# Nanobody design against PatD

The target is the heterocyst frequency control protein PatD from Nostocales, or possibly one domain of it.

Target sequence: MSLSSDKYQALVNLLEQLRTDVSNLQVSTPELKERVATLQEFFGQEIVPLAEAANSREQSYQTEMSKQLRLLALDVMFLQGARQTATTQTRLKTISDRLSTLIQYCQAVLQQGTQ

Starting nanobody: EVQLQASGGGLVQAGGSLRLSCAASGRTGGIILMAWFRQAPGKEREFVTAIYWSTGKISYTDSVKGRFTISRDNAKNTVYLEMNSLKPEDTAVYYCATLPEGGPSSAAFPYLDIYWGQGTQVTVSS

Predicted complex (target, then binder):
Amino acid sequence: MSLSSDKYQALVNLLEQLRTDVSNLQVSTPELKERVATLQEFFGQEIVPLAEAANSREQSYQTEMSKQLRLLALDVMFLQGARQTATTQTRLKTISDRLSTLIQYCQAVLQQGTQ
Amino acid sequence: EVQLQASGGGLVQAGGSLRLSCAASGRTGGIILMAWFRQAPGKEREFVTAIYWSTGKISYTDSVKGRFTISRDNAKNTVYLEMNSLKPEDTAVYYCATLPEGGPSSAAFPYLDIYWGQGTQVTVSS
């Protein structure tokens, strides 16, 4: 497994664990905020530098992942304003779906790396 | 760089109305969303409302639903916040924010690309 594949797999592991904890209601909003910040930091420090050696398809996936990570941070901010159970459940569903999208993008890059 | 200019704040009696505006300038790329947040003294900045630029989808925090209305003028890259039935607990500095289109450079993290305006004070007296 290349160093590039190792970094994407590490990101997948972080995303999957958070998605599981969100789906099981096993993460507080302060912890969720911290873990999203960790995902953003990992992406910027470990994934973004790979783009300089990456093909245009991988660079496009990184651009979409960056957008999703920015939206994920806003989702957590929107969750902080939720007062009703239904609003909280909707915000958490949005967060879970966005984590799934991020995992899908990482997996697509990992599959391309087998060329 | 995006610059945000918010205006329209002021002092109003409870039950009153105010209209805030926020214009985005400086960046020629697209906008993913524009939003209003607020920060009361001694509290964290909290989400109020947002509008997604491409779809027009709107979200409101629970405490303002039915009282506040966000709207936009696409041609001017401007959002408005119409605040009705104001309560003392709505007293805060109101900030507009934007998430522009575009990918990060190697030095930009996703949370660093959210741009904030300087804020406008809204004070609701009883």

The site is mostly helical. The binder's framework covers target M77 and F78 with F37, F47, A50 and W116, while binder Y60, T61 and D62 hydrogen-bond to the target between G81 and R91. In CDR1, I32 meets target K67 and L33 meets target L74. In CDR3, L99 lies against target R70, L71 and L74, Y111 rests on target Q40, and D113 forms a salt bridge with target R70.

Residues are numbered sequentially along each chain, not by an antibody scheme. Every statement about binding comes from a predicted interface, so structures and outcomes are computed, not measured.

1. Y111R with D113Q, both in CDR3, ranks about level with the starting design, which stays in place. The arginine gives up the tyrosine's packing on target Q40 and only grazes target R70, while the neutral glutamine loses both the salt bridge and the packing with R70. The contacts do not explain why these losses leave the rank unchanged.

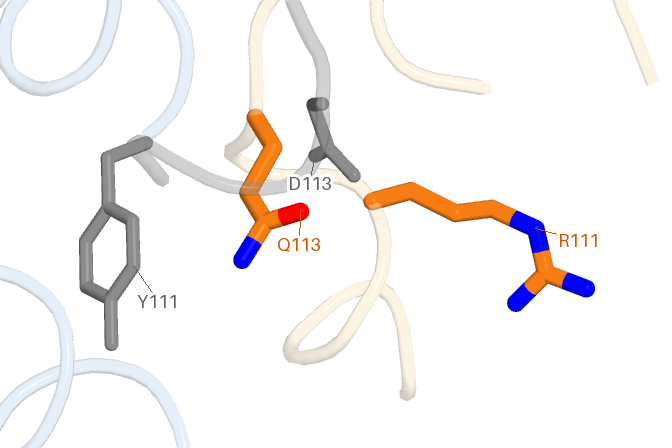
Y111R and D113Q with the old binder laid onto the new pose, old side chains gray and new ones orange; target residues, blue in close-ups, are too distant to be drawn here. Dashes in these pictures mark polar contacts in a single prediction; the discussion ignores those that don't recur across predictions.

2. P100S with Y111T underperforms the starting design in silico. Serine loses the proline's light touch on target R70, and threonine leaves target Q40 and hardly reaches R70. Binder L112 gains packing on target K67 and a backbone hydrogen bond to R70, apparently too little to compensate. A looser loop or the missing aromatic ring could be responsible.

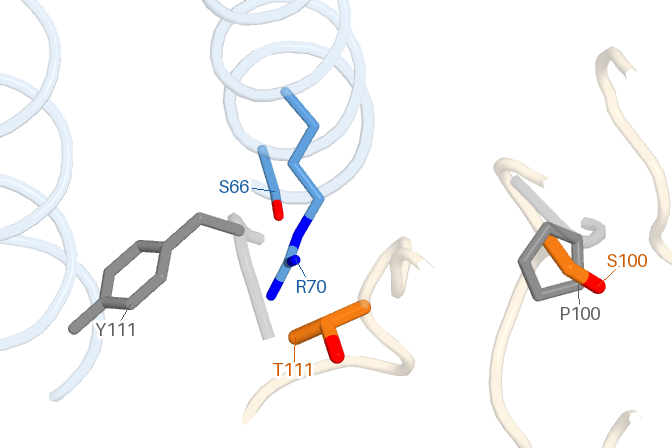
P100S and Y111T near target S66 and R70, with the old binder laid onto the new pose.

3. With G102L and A107V in CDR3, predicted affinity increases, and this variant becomes the best design so far. Leucine packs against target R70, which glycine only brushed, and valine just reaches target V48, where alanine had no stable contact. Binder A108 now meets target Q62, and binder P110 gains packing on target F43 and a backbone hydrogen bond to target Q40, while binder L99 and I114 ease off target L74. Arginine's hydrocarbon stem suits a leucine neighbour, but the gain may come from either change or from the loop resettling.

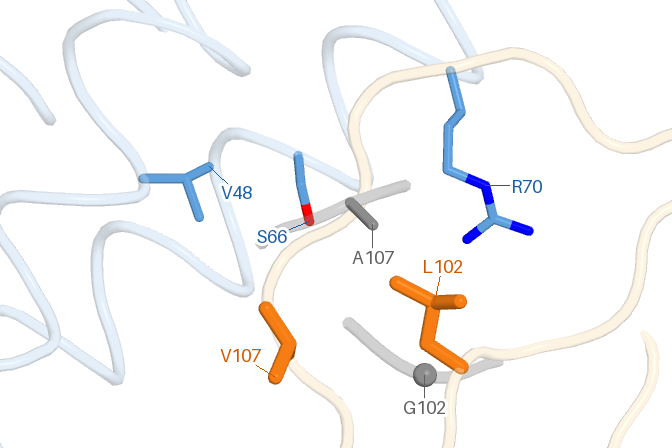
G102L and A107V with target V48, S66 and R70.

4. E101N ranks lower than the best design so far, now variant 3. The glutamate forms a salt bridge with target K67, whereas the shorter, uncharged asparagine finds no lasting partner. Binder Y111 also loses its hydrogen bond to target E41, so the charge pair may help position the rest of the loop.

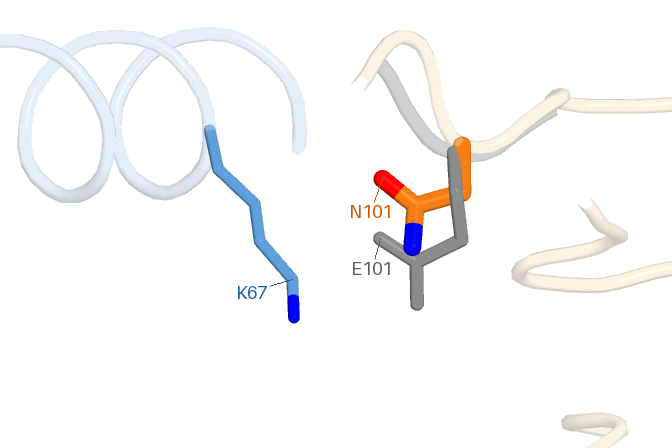
E101N beside target K67.

5. I32L leaves predicted affinity essentially unchanged and is not carried forward. This CDR1 side chain shifts from target K67 to target L71, and binder Y111 stops packing against target E41. Exchanging one nonpolar contact for another of similar size seems to be an even trade.

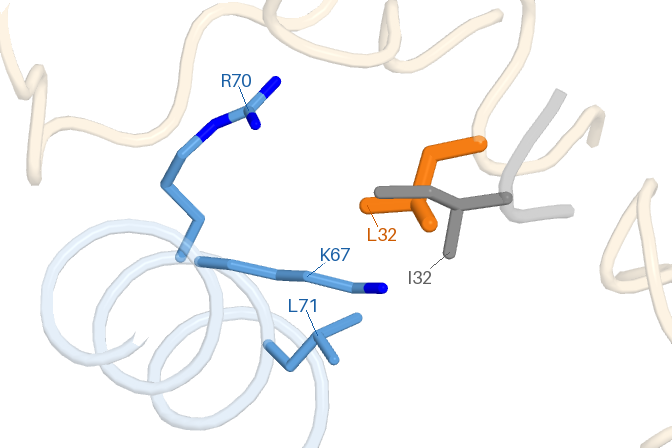
I32L with target K67, R70 and L71.

6. Y111M with L112T lowers predicted affinity relative to variant 3. Methionine keeps contact with target Q40 and reaches target S66 and L69, but loses the tyrosine's packing and hydrogen bond with target E41. The small, polar threonine leaves the leucine's place on target A73 and L74 and only skims Q40. Binder A108 and P110 lose their holds on target Q62 and Q40, and regained contacts with target L74 and R83 do not appear to cover the cost.

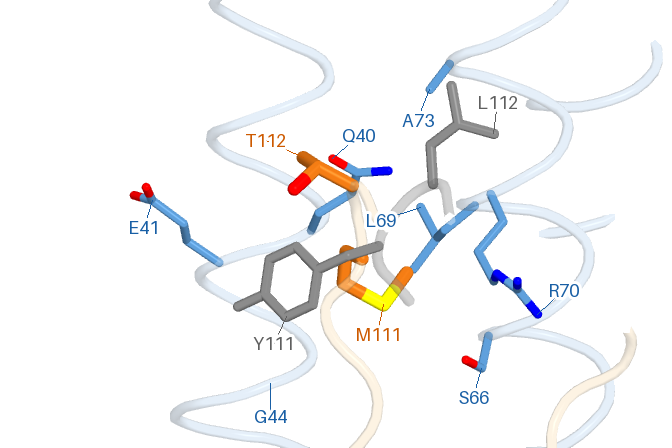
Y111M and L112T among target Q40, E41, S66, L69 and A73.

7. Y111K, made alone, underperforms variant 3 in silico. Where tyrosine packs against target Q40 and E41 and hydrogen-bonds to E41, lysine makes only glancing contact with target Q40 and R70. Binder A108 also leaves target Q62. No salt bridge with E41 appears, which suggests that a rigid ring with a hydroxyl suits this spot better than a flexible positive charge.

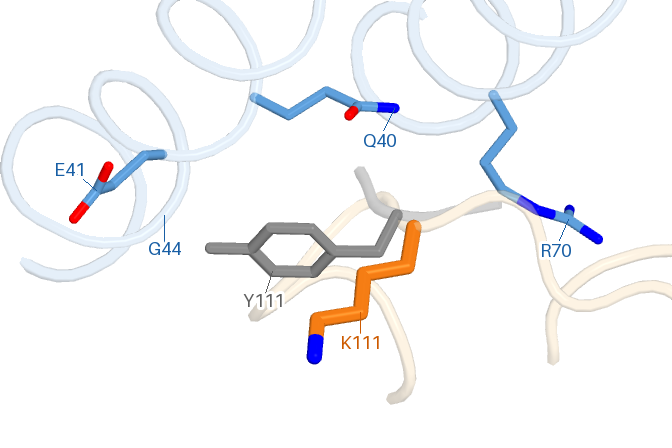
Y111K with target Q40, E41, G44 and R70.

8. Predicted affinity decreases with P110I. Isoleucine keeps the backbone hydrogen bond to target Q40 and the packing on target Q40, F43 and S66, but misses target L69. Although binder L112 gains target M77, the loop loses its packing on target Q62, its hydrogen bond to target E41 and its salt bridge with target R70. Proline's ring probably holds a backbone shape that serves its neighbours.

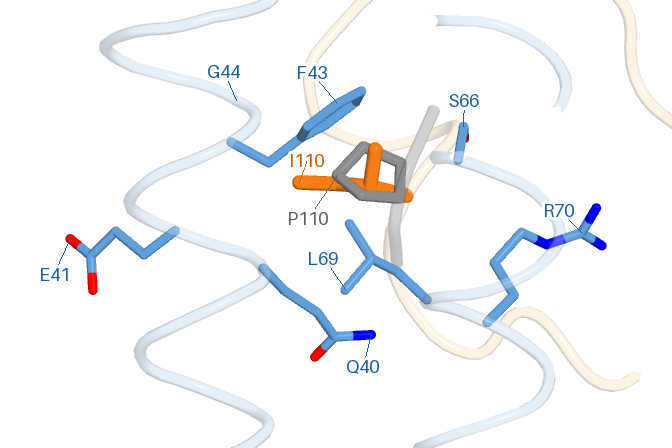
P110I among target Q40, F43, S66 and L69.

9. L112I ranks below variant 3. Both isomers rest on target A73 and L74, so the local contacts do not explain the result. Binder Y111 loses its hydrogen bond to target E41, while binder E46 gains a salt bridge with target R83. Branching closer to the backbone may disturb the adjacent tyrosine.

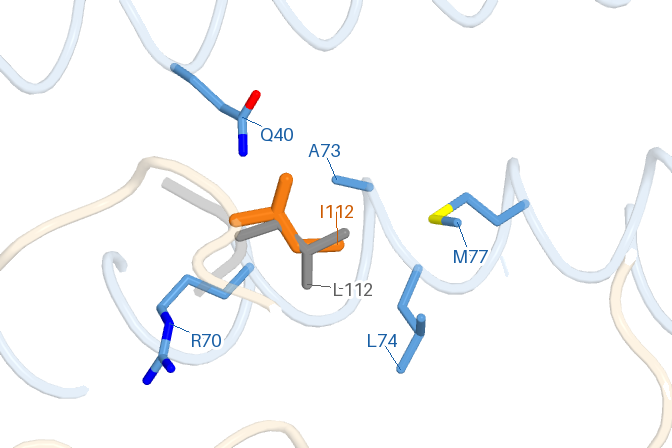
L112I with target A73, L74 and M77.

10. L33V in CDR1 with P110N in CDR3 underperforms the best design so far in silico. Valine keeps the leucine's contact with target L74, but asparagine retains none of the proline's contacts with target Q40, F43, S66 and L69. Binder A108 and Y111 also let go of target Q62 and E41, respectively. The proline change is the likelier cause, though L33V is not tested alone.

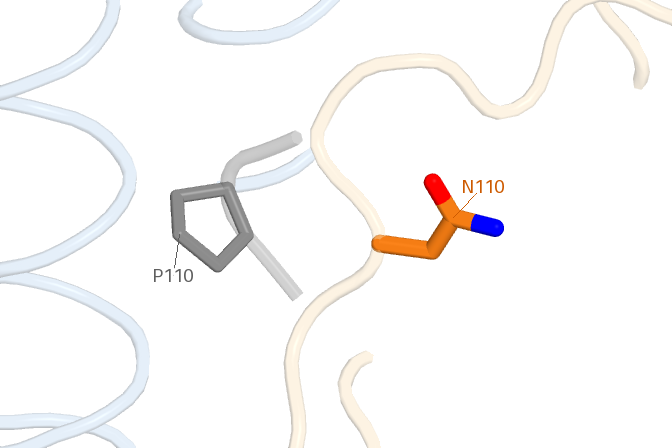
P110N with the old binder laid onto the new pose and no target residue near enough to draw.

11. L99I brings a large decrease in predicted affinity. The leucine in variant 3 lightly touches target R70, L71 and L74, and isoleucine settles more firmly on L74 alone. Further along CDR3, A108 loses its packing on target Q62, and P110 its packing on target Q40 and L69. Side-chain shape at the base of the loop may therefore govern how the rest of it lands.

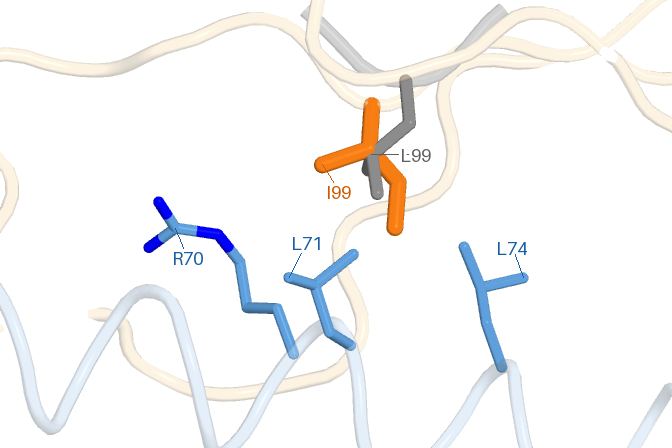
L99I with target R70, L71 and L74.

12. L102M with D113W ranks lower than variant 3. Methionine only grazes target R70, where leucine packed, and tryptophan replaces the salt bridge to R70 with packing. Binder E101 gains a backbone hydrogen bond to R70, and binder L99 and I114 return to target L74, but the contacts that variant 3 gained with target Q40, F43 and Q62 disappear. Either change could be behind this trade.

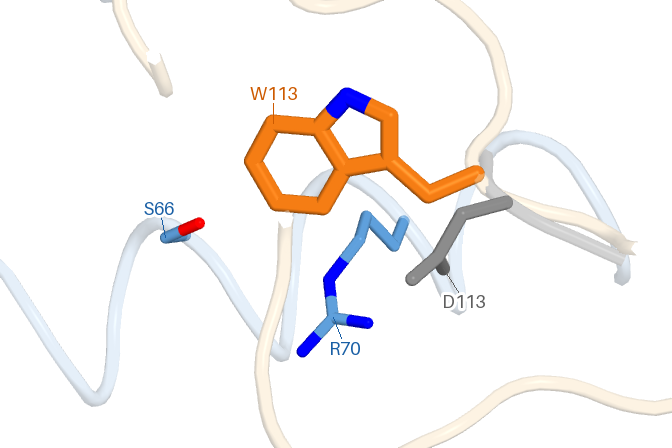
D113W near target S66 and R70.

13. L99W with L112Q underperforms variant 3 in silico by a wide margin. Before the change, binder L99 lies lightly against target R70, L71 and L74, and binder L112 covers target A73 and L74. Afterwards the binder cannot be placed reliably, so no new contacts can be read. Bulk at the loop's base and a polar group on a nonpolar patch are both plausible causes.

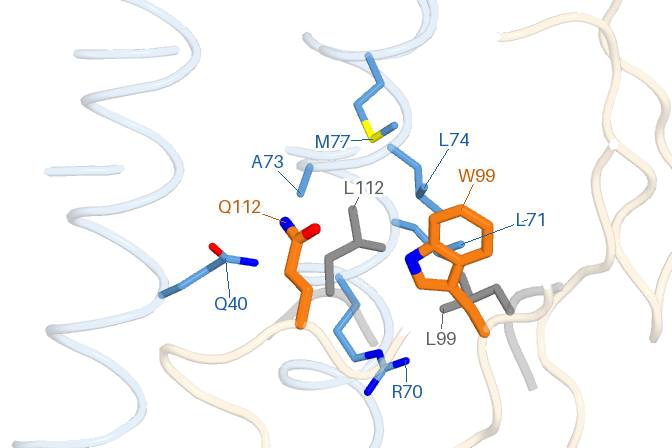
L99W and L112Q with target R70, L71, A73 and L74.

14. F109Y outperforms variant 3 in silico and becomes the best design so far. Phenylalanine only brushes target S66 and R70, whereas the tyrosine residue makes a backbone hydrogen bond to R70. Because the bond involves backbone, the added hydroxyl may help indirectly, by adjusting how this part of CDR3 sits.

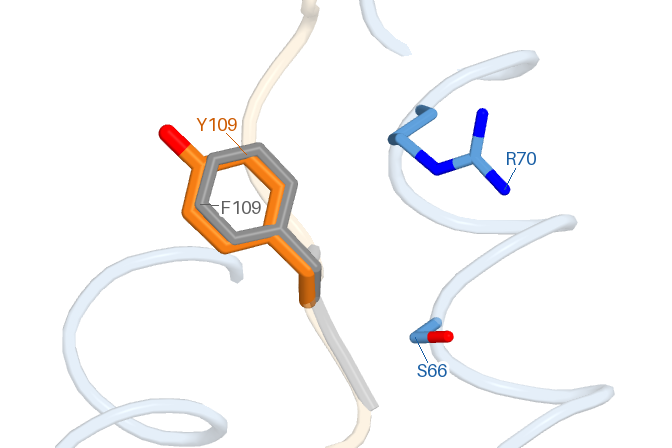
F109Y beside target S66 and R70.

15. A108T decreases predicted affinity relative to variant 14. Threonine keeps the alanine's contact with target Q62 and adds target V48, and binder L112 gains target M77. However, binder P110 stops packing on target S66, and binder Y111 on target E41. The larger, branched side chain may nudge these neighbours out of place.

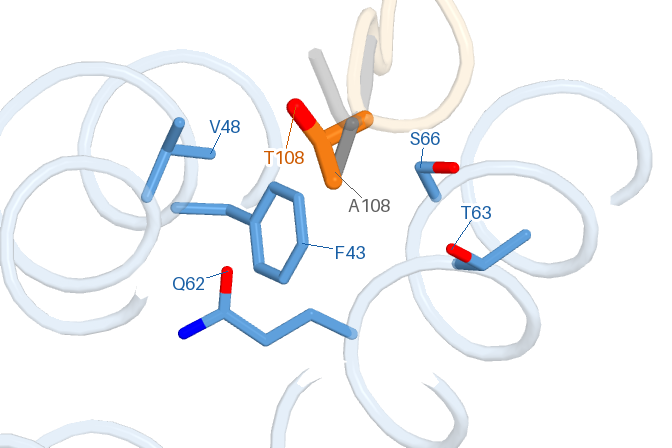
A108T among target F43, V48, Q62 and S66.

The best design overall is variant 14, which carries G102L, A107V and F109Y. It ranks far above the starting design, and its interface is predicted with confidence.

Final nanobody: EVQLQASGGGLVQAGGSLRLSCAASGRTGGIILMAWFRQAPGKEREFVTAIYWSTGKISYTDSVKGRFTISRDNAKNTVYLEMNSLKPEDTAVYYCATLPELGPSSVAYPYLDIYWGQGTQVTVSS

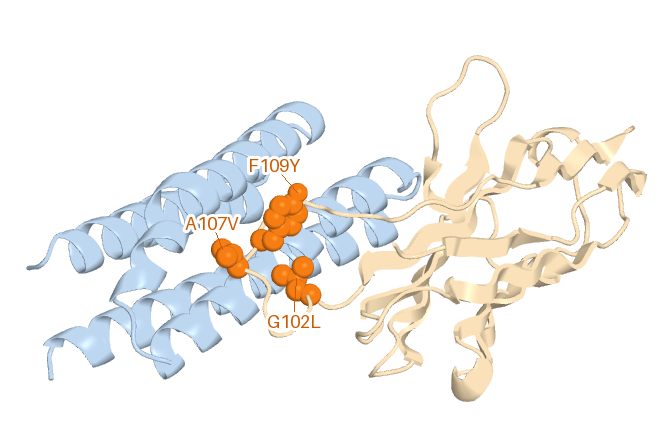
The final complex, with the target pale blue, the binder pale orange and the side chains that differ from the start as orange spheres.

The predictions favor a binder whose CDR3 surrounds target R70 and reaches across to target Q40, F43 and Q62. Around R70, the binder supplies a nonpolar L102, an acidic D113 and backbone hydrogen bonds at P100 and Y109, while its acidic E101 pairs with target K67. The benefit of L102 is not separated from that of V107, and D113 is never changed alone. Along the rest of the loop, the preferred residues are leucine at 99 and 112, a small alanine at 108, a rigid proline at 110 and a tyrosine at 111 that hydrogen-bonds to target E41.

Outside CDR3, the binder's hydrophobic L33, F37 and F47 cover target L74, M77 and F78, and its D62 hydrogen-bonds to target R83, Q84 and T87, though no variant tests the framework. Binder position 32 accepts isoleucine or leucine.

The predictions disfavor the beta-branched replacements tried at binder positions 99, 108, 110 and 112, loss of the charge at 101, and lysine at 111. A new local contact deserves caution when it costs CDR3 its hold on target Q40, E41 or Q62.